Side-chain requirements of a nanobody modelled against Ena/VASP-like protein

The site on Ena/VASP-like protein posed a problem of mixed chemistry. Its strands and loops placed valines and a tyrosine among arginines and polar amides, so a binder had to cover nonpolar surface while compensating polar groups for the water they lost.

Target sequence: MASGSSICQARASVMVYDDTSKKWVPIKPGQQGFSRINIYHNTATNTFRVVGVKLQDQQVVINYSIVKGLKYNQATPTFHQWRDARQVYGLNFASKEEATTFSNAMLFALNIMNSQDGGK

Starting nanobody (VHH) sequence: QVQLVESGGGVVQPGRSLRLSCAASGFLFGVILIGWYRQAPGKQRELVASIYLFEGSIVYADSVKGRFTISRDNSKNTMYLQMNSLKPEDTAVYYCATTIIKGDEIYKYWGQGTQVTVSS

Computed backbone of the complex, before any changes:
């Protein structure tokens, strides 16, 4: 087993913003529907990773290393987003409660990551 | 490096039971999912049941809920599928599978399959 622990679980559809069509689309073609999304904490390195597994077929649809300075936007109570240099990612949560659970864990992870600059 | 071997398939009458086994060997570090899939003639492979190992969450396909039970024996690196109240529509080749994450890499391993035939 990998060394680490899950700090939250939530159900969400994983989306990316398609600049060409100006629409949110599933992160993987043909992968509509909800995934179980976890944030895993590697306690040895104090790093965090978002892993999403599609409920219907158990395919991993997202495996995202959380980086220092990530801007997590709670665009609506059930739709949250962030971006990197390549894509804008979206999570469309199954419920407001699951969205709150996930965002609390994401903000916890970001607080830890941002406080670890160590004056280097 | 991961080897999965299914056993326990066979021909049975409707209403009867079978128990499938999946023995895993090789390098199993980083496993996040284990599960059973099936493929009937002329159909797409579908999820039957899975265990999400960090949390122990179990997912079943709607068509098997209440009839099938997935379990594992960690001491033997073996996963089981108890199939009760079998129906002709359960006829398929059953595969066990694992998903391993190592950093940004995702690996999926499949067994070779075991045939289950339910006919009167």
């Amino acid at each position: 087993m990998a060394s680490g622990s899950s700090i939250c679980q939530a159900r969400a559809s994983v989306m990316v913003y398609d600049d060409t069509s100006k629409k949110w689309v599933p992160i993987k073609p043909g992968q509509q529907g909800f995934s179980r999304i976890n944030i895993y904490h590697n306690t040895a390195t104090n790093t965090f990773r978002v892993v999403g597994v599609k409920l219907q077929d158990q395919q991993v649809v997202i495996n995202y290393s959380i980086v220092k300075g990530l801007k997590y936007n709670q665009a609506t109570p059930t739709f949250h987003q962030w971006r990197d240099a390549r894509q804008v990612y979206g999570l469309n949560f199954a419920s407001k409660e699951e969205a709150t659970t996930f965002s609390n864990a994401m903000l916890f992870a970001l607080n830890i990551m941002n406080s670890q600059d160590g004056g280097k | 490096q991961v080897q999965l071997v299914e056993s326990g398939g066979g021909v049975v009458q409707p209403g009867r039971s079978l128990r499938l086994s999946c023995a895993a060997s090789g390098f199993l570090f980083g496993v996040i999912l284990i599960g059973w899939y099936r493929q009937a003639p002329g159909k797409q492979r579908e999820l039957v049941a899975s265990i999400y190992l960090f949390e122990g969450s179990i997912v079943y396909a709607d068509s098997v809920k209440g009839r099938f039970t997935i379990s594992r024996d960690n001491s033997k690196n073996t996963m089981y599928l108890q199939m009760n109240s079998l129906k002709p529509e359960d006829t398929a080749v059953y595969y066990c599978a694992t998903t391993i994450i190592k950093g940004d890499e995702i690996y999926k391993y499949w067994g070779q399959g075991t045939q289950v035939t339910v006919s009167s």

Residues were numbered sequentially along each chain, without an antibody numbering scheme. Every structure and binding outcome described here came from computation rather than experiment. Each mutant was made from, and compared with, the current lead, which at first was the starting nanobody.

1. I101Y replaced a CDR3 isoleucine that lay against target V51 and N63. The interaction between the target and this mutant was predicted to suffer, and the starting nanobody remained the current lead. The tyrosine could not be placed reliably, although a rigid phenolic ring may have fitted less well than an aliphatic chain.

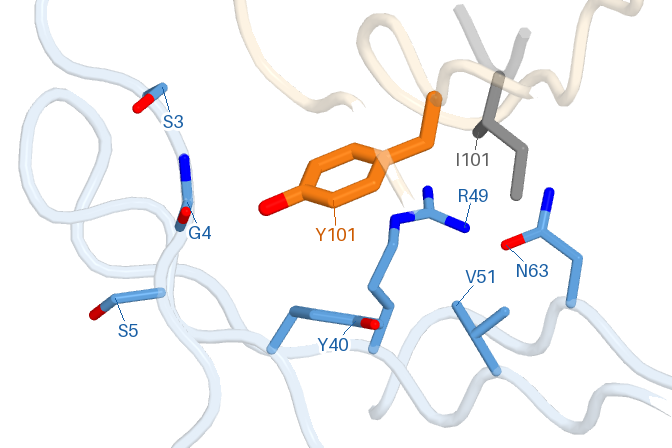
I101Y is shown with target S3, G4, S5, Y40, R49, V51 and N63, with the old side chain gray, the new one orange and target residues blue. The close-ups each come from a single predicted structure, whose polar contacts are dashed; the discussion ignores those that don't recur across predictions.

2. F54S+E55D altered CDR2, where F54 had rested on target Y40 and E55 on target Q9. There was reason to expect much stronger binding, and this mutant became the current lead. S54 only grazed the target, while D55 formed a salt bridge with target R36. Binder L28 and G30 gained main-chain hydrogen bonds to target A2, although binder Y52 lost its hydrogen bond to target N38. The shorter acid may have met the arginine better, or removing the ring may have let the loops settle differently; neither mutation was tested alone.

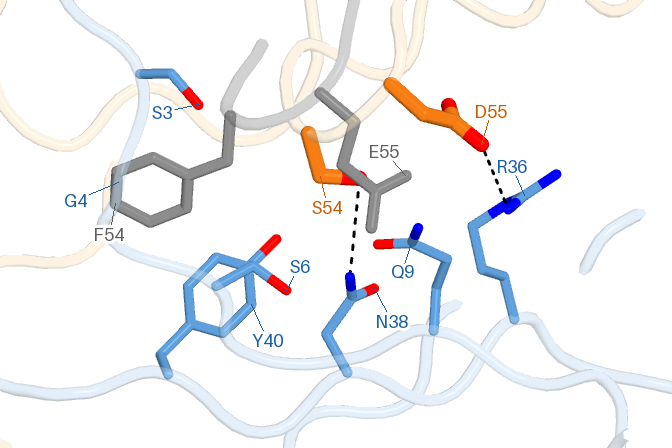
F54S+E55D is shown with target S3, G4, S6, Q9, R36, N38 and Y40.

3. S50K+D104I changed a CDR2 serine that touched target Q58 and a CDR3 aspartate that formed a salt bridge with target R49 and a backbone hydrogen bond to target N63. Per the model, the pair probably impaired recognition severely, and it was discarded. No dependable bound arrangement emerged. Losing the ion pair and crowding the glutamine with a long lysine were both plausible causes.

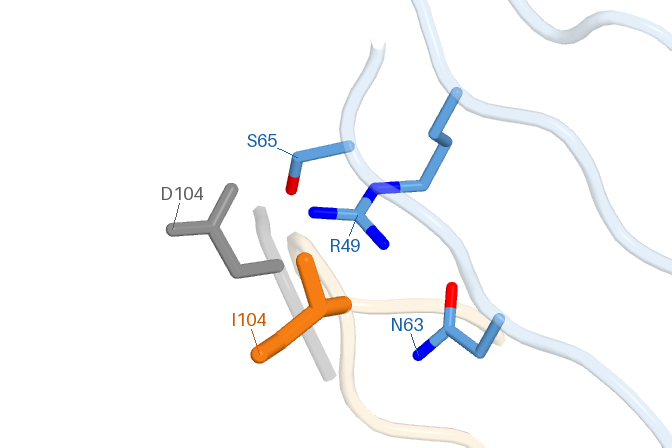
D104I is laid onto the earlier design's pose beside target R49, N63 and S65.

4. G30A+G103Y replaced two glycines: G30 in CDR1 shared a main-chain hydrogen bond with target A2, and G103 in CDR3 brushed target N42 and R49. With these mutations, affinity was expected to fall sharply, so both glycines were kept. The modelled complex was too uncertain to interpret. Glycine permits close approaches and backbone angles that other residues disfavor, and either loop may have depended on this.

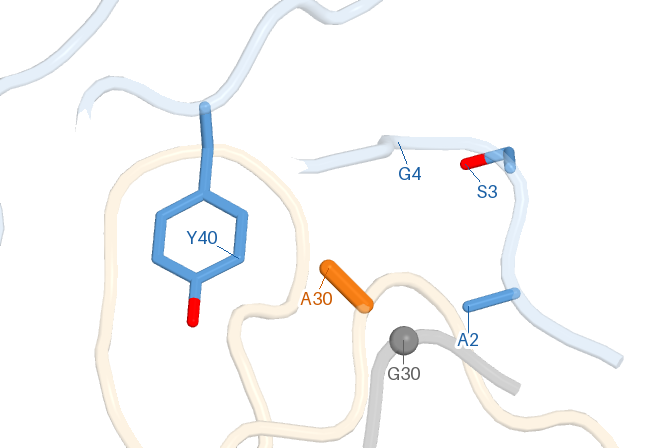
G30A is shown with target A2, S3, G4 and Y40.

5. L33Q+S57T altered a CDR1 leucine lying on target V53 and Q58 and a CDR2 serine hydrogen-bonded to target R36. The predicted interaction suffered greatly, and the current lead stood. Neither new residue could be located with confidence. A long polar amide may have been costly beside the valine, or the added methyl of threonine may have disturbed the bond to the arginine.

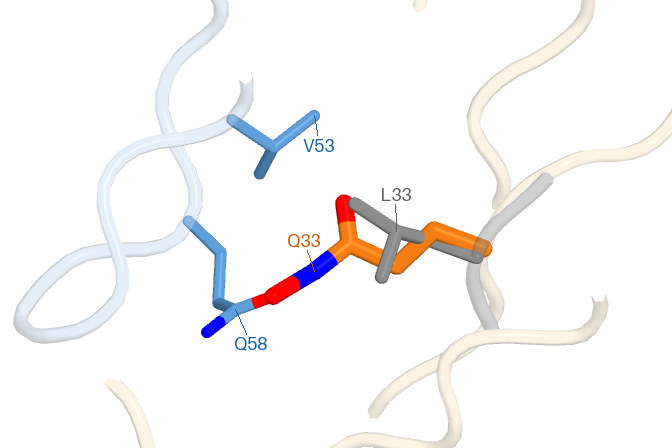
L33Q is shown with target V53 and Q58.

6. I101W+G103Y put aromatic rings into CDR3, where I101 now lay against target Y40 and R49 and G103 skirted target N42 and R49. There was reason to expect much weaker binding, and neither mutation was retained. No trustworthy contacts could be assigned. Excess bulk would agree with both I101Y and the earlier mutant containing G103Y, but the cost could not be divided between the positions.

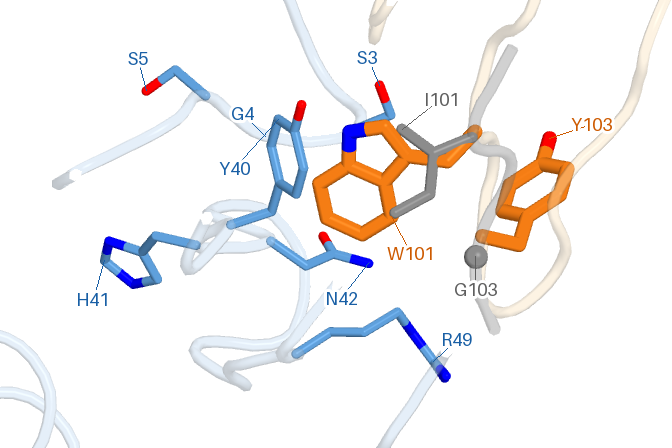
I101W+G103Y is shown with target S3, G4, S5, Y40, H41, N42 and R49.

7. S50R changed only the CDR2 serine beside target Q58. Per the model, it probably caused a large loss of recognition, and serine stayed. The complex had no well-defined geometry. Together with the mutant containing S50K, this suggested that the position had little room for a long, positively charged side chain.

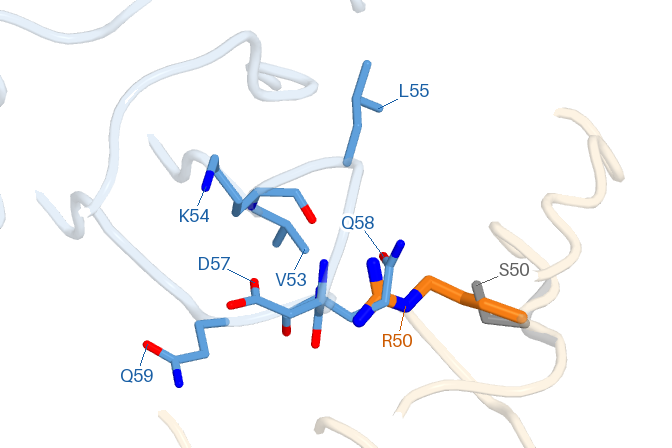
S50R is laid onto the earlier design's pose among target V53, K54, L55, D57, Q58 and Q59.

8. E105K reversed the charge of a CDR3 residue in marginal contact with target N63. With this mutation, affinity was predicted to increase, and the mutant became the current lead. The lysine remained just as peripheral, so direct contacts did not explain the gain. An altered charge balance within the loop, next to binder D104, was one possibility.

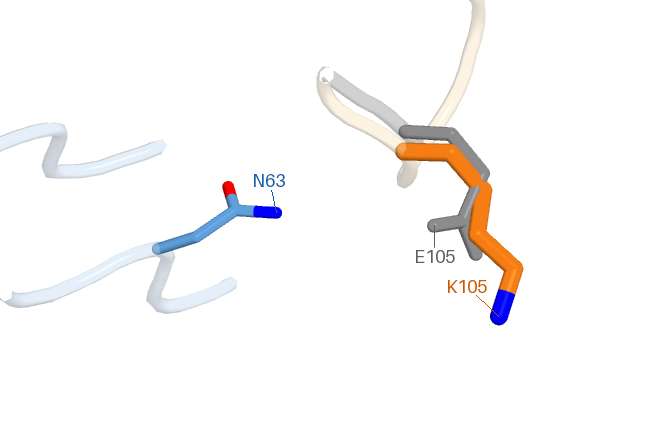
E105K is shown with target N63.

9. Y52W+D55T changed two CDR2 residues: Y52 lay on target R36 and V53 and hydrogen-bonded to target Q58, while D55 paired with the charge of target R36. The modelled interaction suffered, and the pair was set aside. W52 still covered the arginine and valine but lacked the hydrogen bond, and T55 made only glancing contact with target Q9 and R36. New bonds elsewhere, including one from binder S50 to target Q58, apparently did not offset the lost polar interactions.

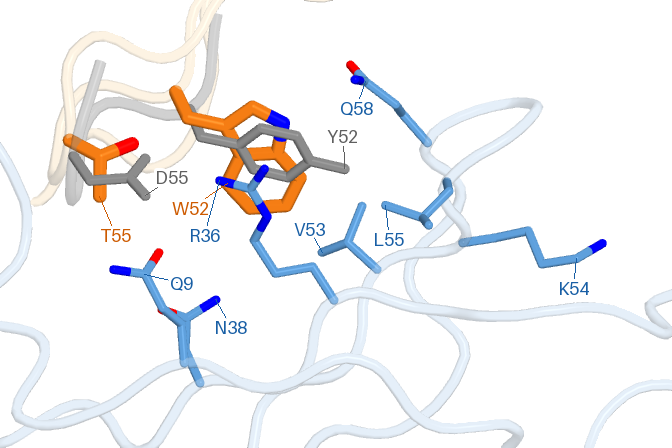
Y52W+D55T is shown with target Q9, R36, N38, V53, K54, L55 and Q58.

10. L28I+L53I exchanged two leucines for their isomer. L28 in CDR1 touched target M1 and bonded to the backbone of target A2, while L53 in CDR2 met target S3 through packing and a backbone hydrogen bond. There was reason to expect far weaker binding, and the leucines were kept. Neither isoleucine held a persistent contact, and binder G30 and V31 also lost their main-chain bonds to target A2. Branching nearer the backbone, at either position or both, may have dislodged the target's N-terminal segment.

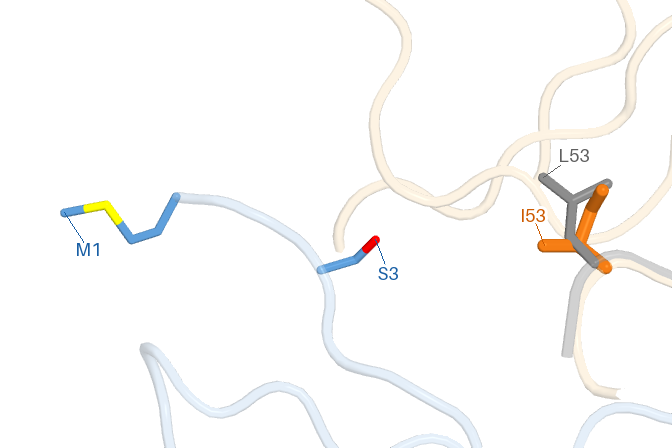
L53I is shown with target M1 and S3.

11. L33T+I101L altered the CDR1 residue on target V53 and Q58 and the CDR3 residue on target Y40 and R49. Per the model, the pair probably enhanced recognition, and both mutations entered the current lead. T33 only skimmed the leucine's former partners, whereas L101 kept those of the isoleucine. Target Q58 gained contact with framework Y37 and a hydrogen bond from binder S50, and binder Y52 reached target L55, although bonds to target S3 and G4 were lost. The smaller residue at 33 may have let its neighbors close in, or leucine may have fitted better at 101; the effects were not separated.

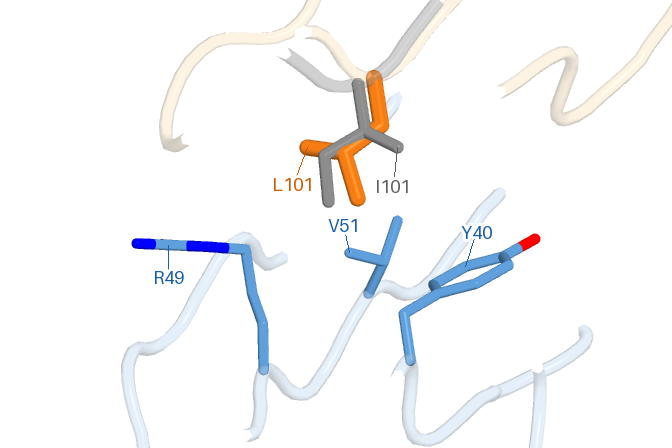
I101L is shown with target Y40, R49 and V51.

12. Y52L removed the CDR2 ring that now contacted target R36, V53, L55 and Q58, from a residue hydrogen-bonded to that glutamine and to the valine's backbone. With this mutation, affinity was expected to decrease, and tyrosine was retained. L52 still touched target R36 and V53 and bonded to target Q58 through its own backbone, but it lost target L55 and the bond to the valine. As with the mutant containing Y52W, hydrophobic contact seemed an incomplete substitute for a ring bearing a hydroxyl.

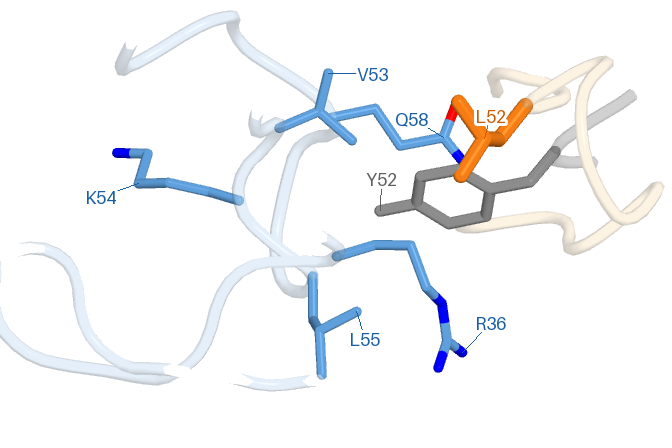
Y52L is shown with target R36, V53, K54, L55 and Q58.

13. L101K introduced a charge where the CDR3 leucine rested on target Y40 and R49. The interaction was predicted to suffer heavily, leaving the current lead unchanged. No reliable placement was obtained. Partly burying an ammonium group beside an arginine would probably have incurred both desolvation and repulsion.

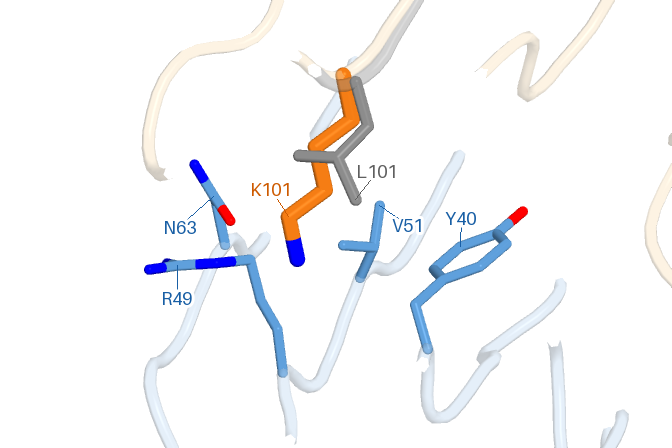
L101K is laid onto the earlier design's pose beside target Y40, R49, V51 and N63.

14. G30N added a side chain to the CDR1 glycine whose backbone paired with that of target A2. There was reason to expect weaker binding, and the mutation was dropped. N30 hydrogen-bonded to target S5 and lay against target Y40, and binder F29 gained a main-chain bond to target G4, but the glycine's original bond disappeared. The earlier backbone pairing appeared to be worth more than these additions, a reading also compatible with the mutant containing G30A.

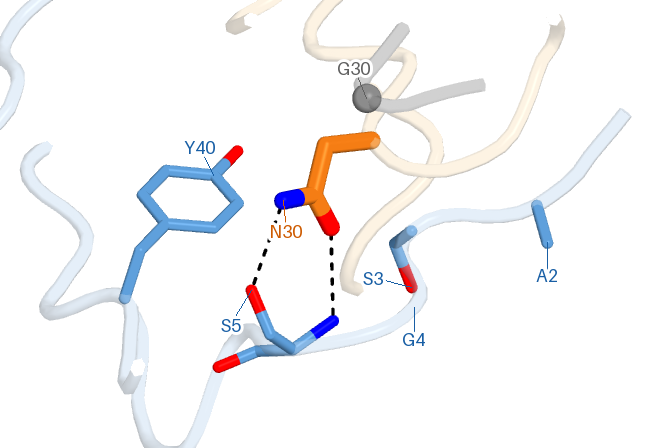
G30N is shown with target A2, S3, G4, S5 and Y40.

15. I34W enlarged a CDR1 residue in contact with target M1. Per the model, it probably left recognition essentially intact, and it was not carried forward. W34 kept the methionine contact, while binder F27, F29 and T98 gained contacts with target A2, G4 and M1, respectively. The end of the target chain may have been mobile enough to accommodate the ring without net benefit.

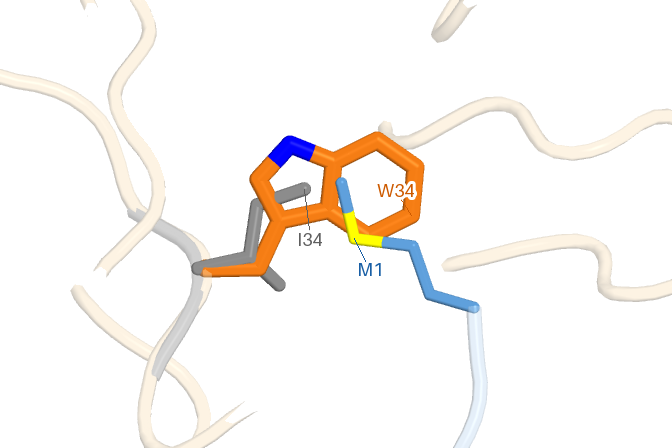
I34W is shown with target M1.

16. I32W+V59Y enlarged a CDR1 isoleucine lying on target Y40 and a CDR2 valine at the fringe of target L55 and Q58. With this pair, affinity was predicted to drop steeply, and the current lead was kept. The bound geometry was unresolved. A clash between the tryptophan and target Y40 was plausible, although a cost from V59Y could not be excluded.

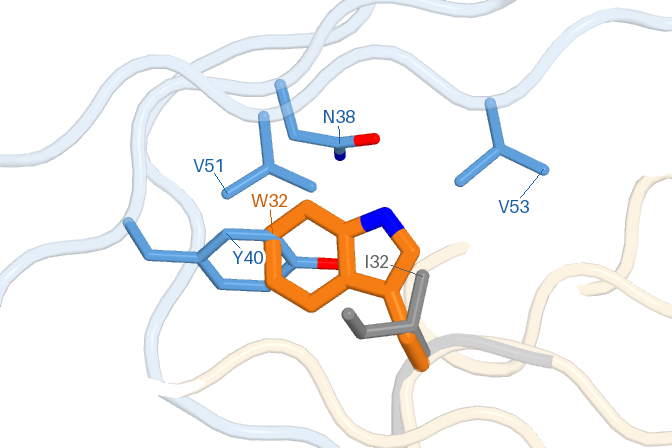
I32W is laid onto the earlier design's pose beside target N38, Y40, V51 and V53.

17. I106R replaced a CDR3 isoleucine seated against target V51, V60 and N63. The computed interaction suffered severely, and isoleucine was retained. The arginine could not be positioned with any certainty. Its long, charged side chain was probably ill suited to a patch formed largely by valines.

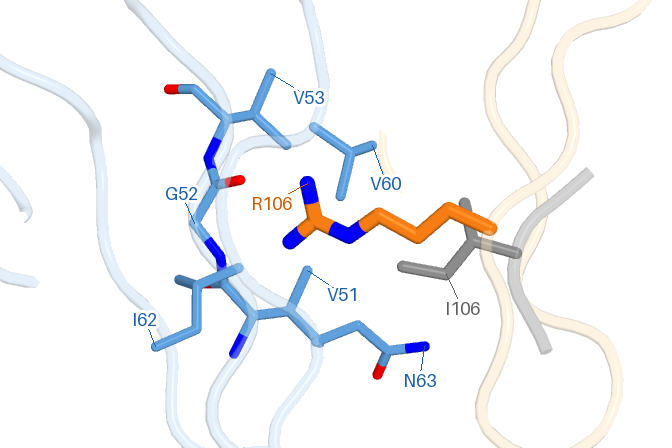
I106R is laid onto the earlier design's pose among target V51, G52, V53, V60, I62 and N63.

The best design overall was mutant 11, which carried L33T+F54S+E55D+I101L+E105K. Its interface was modelled with confidence, and its predicted binding was far better than that of the starting nanobody.

Final sequence: QVQLVESGGGVVQPGRSLRLSCAASGFLFGVITIGWYRQAPGKQRELVASIYLSDGSIVYADSVKGRFTISRDNSKNTMYLQMNSLKPEDTAVYYCATTILKGDKIYKYWGQGTQVTVSS

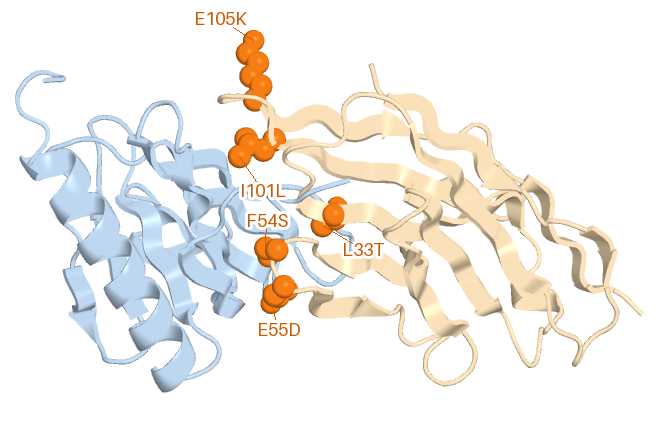
The whole final complex is shown with the target pale blue, the binder pale orange and the side chains that differ from the start as orange spheres.

Taken together, the predictions favored moderately sized aliphatic side chains over the target's nonpolar surface: binder L101 on target Y40 and R49, binder I106 on target V51 and V60, and, less certainly, binder I32 on target Y40. In CDR2 they favored tyrosine at 52, which combined packing with hydrogen bonds to target V53 and Q58, and a small serine at 50, which joined framework Y37 and L47 around that glutamine. Binder D55 and S57 offered an acid and a hydroxyl to target R36, and the backbones of binder L28, G30 and V31 held target A2.

The preferred design also had small polar residues at binder positions 33 and 54, although these, like D55 and L101, arrived only in paired mutations. Lysine at 105 was favored for no evident structural reason. The predictions argued against positive charge at binder positions 50, 101 and 106, aromatic bulk at 101, replacement of the tyrosine at 52, and mutations that disturbed the backbone pairing between CDR1 and the target's N-terminal segment.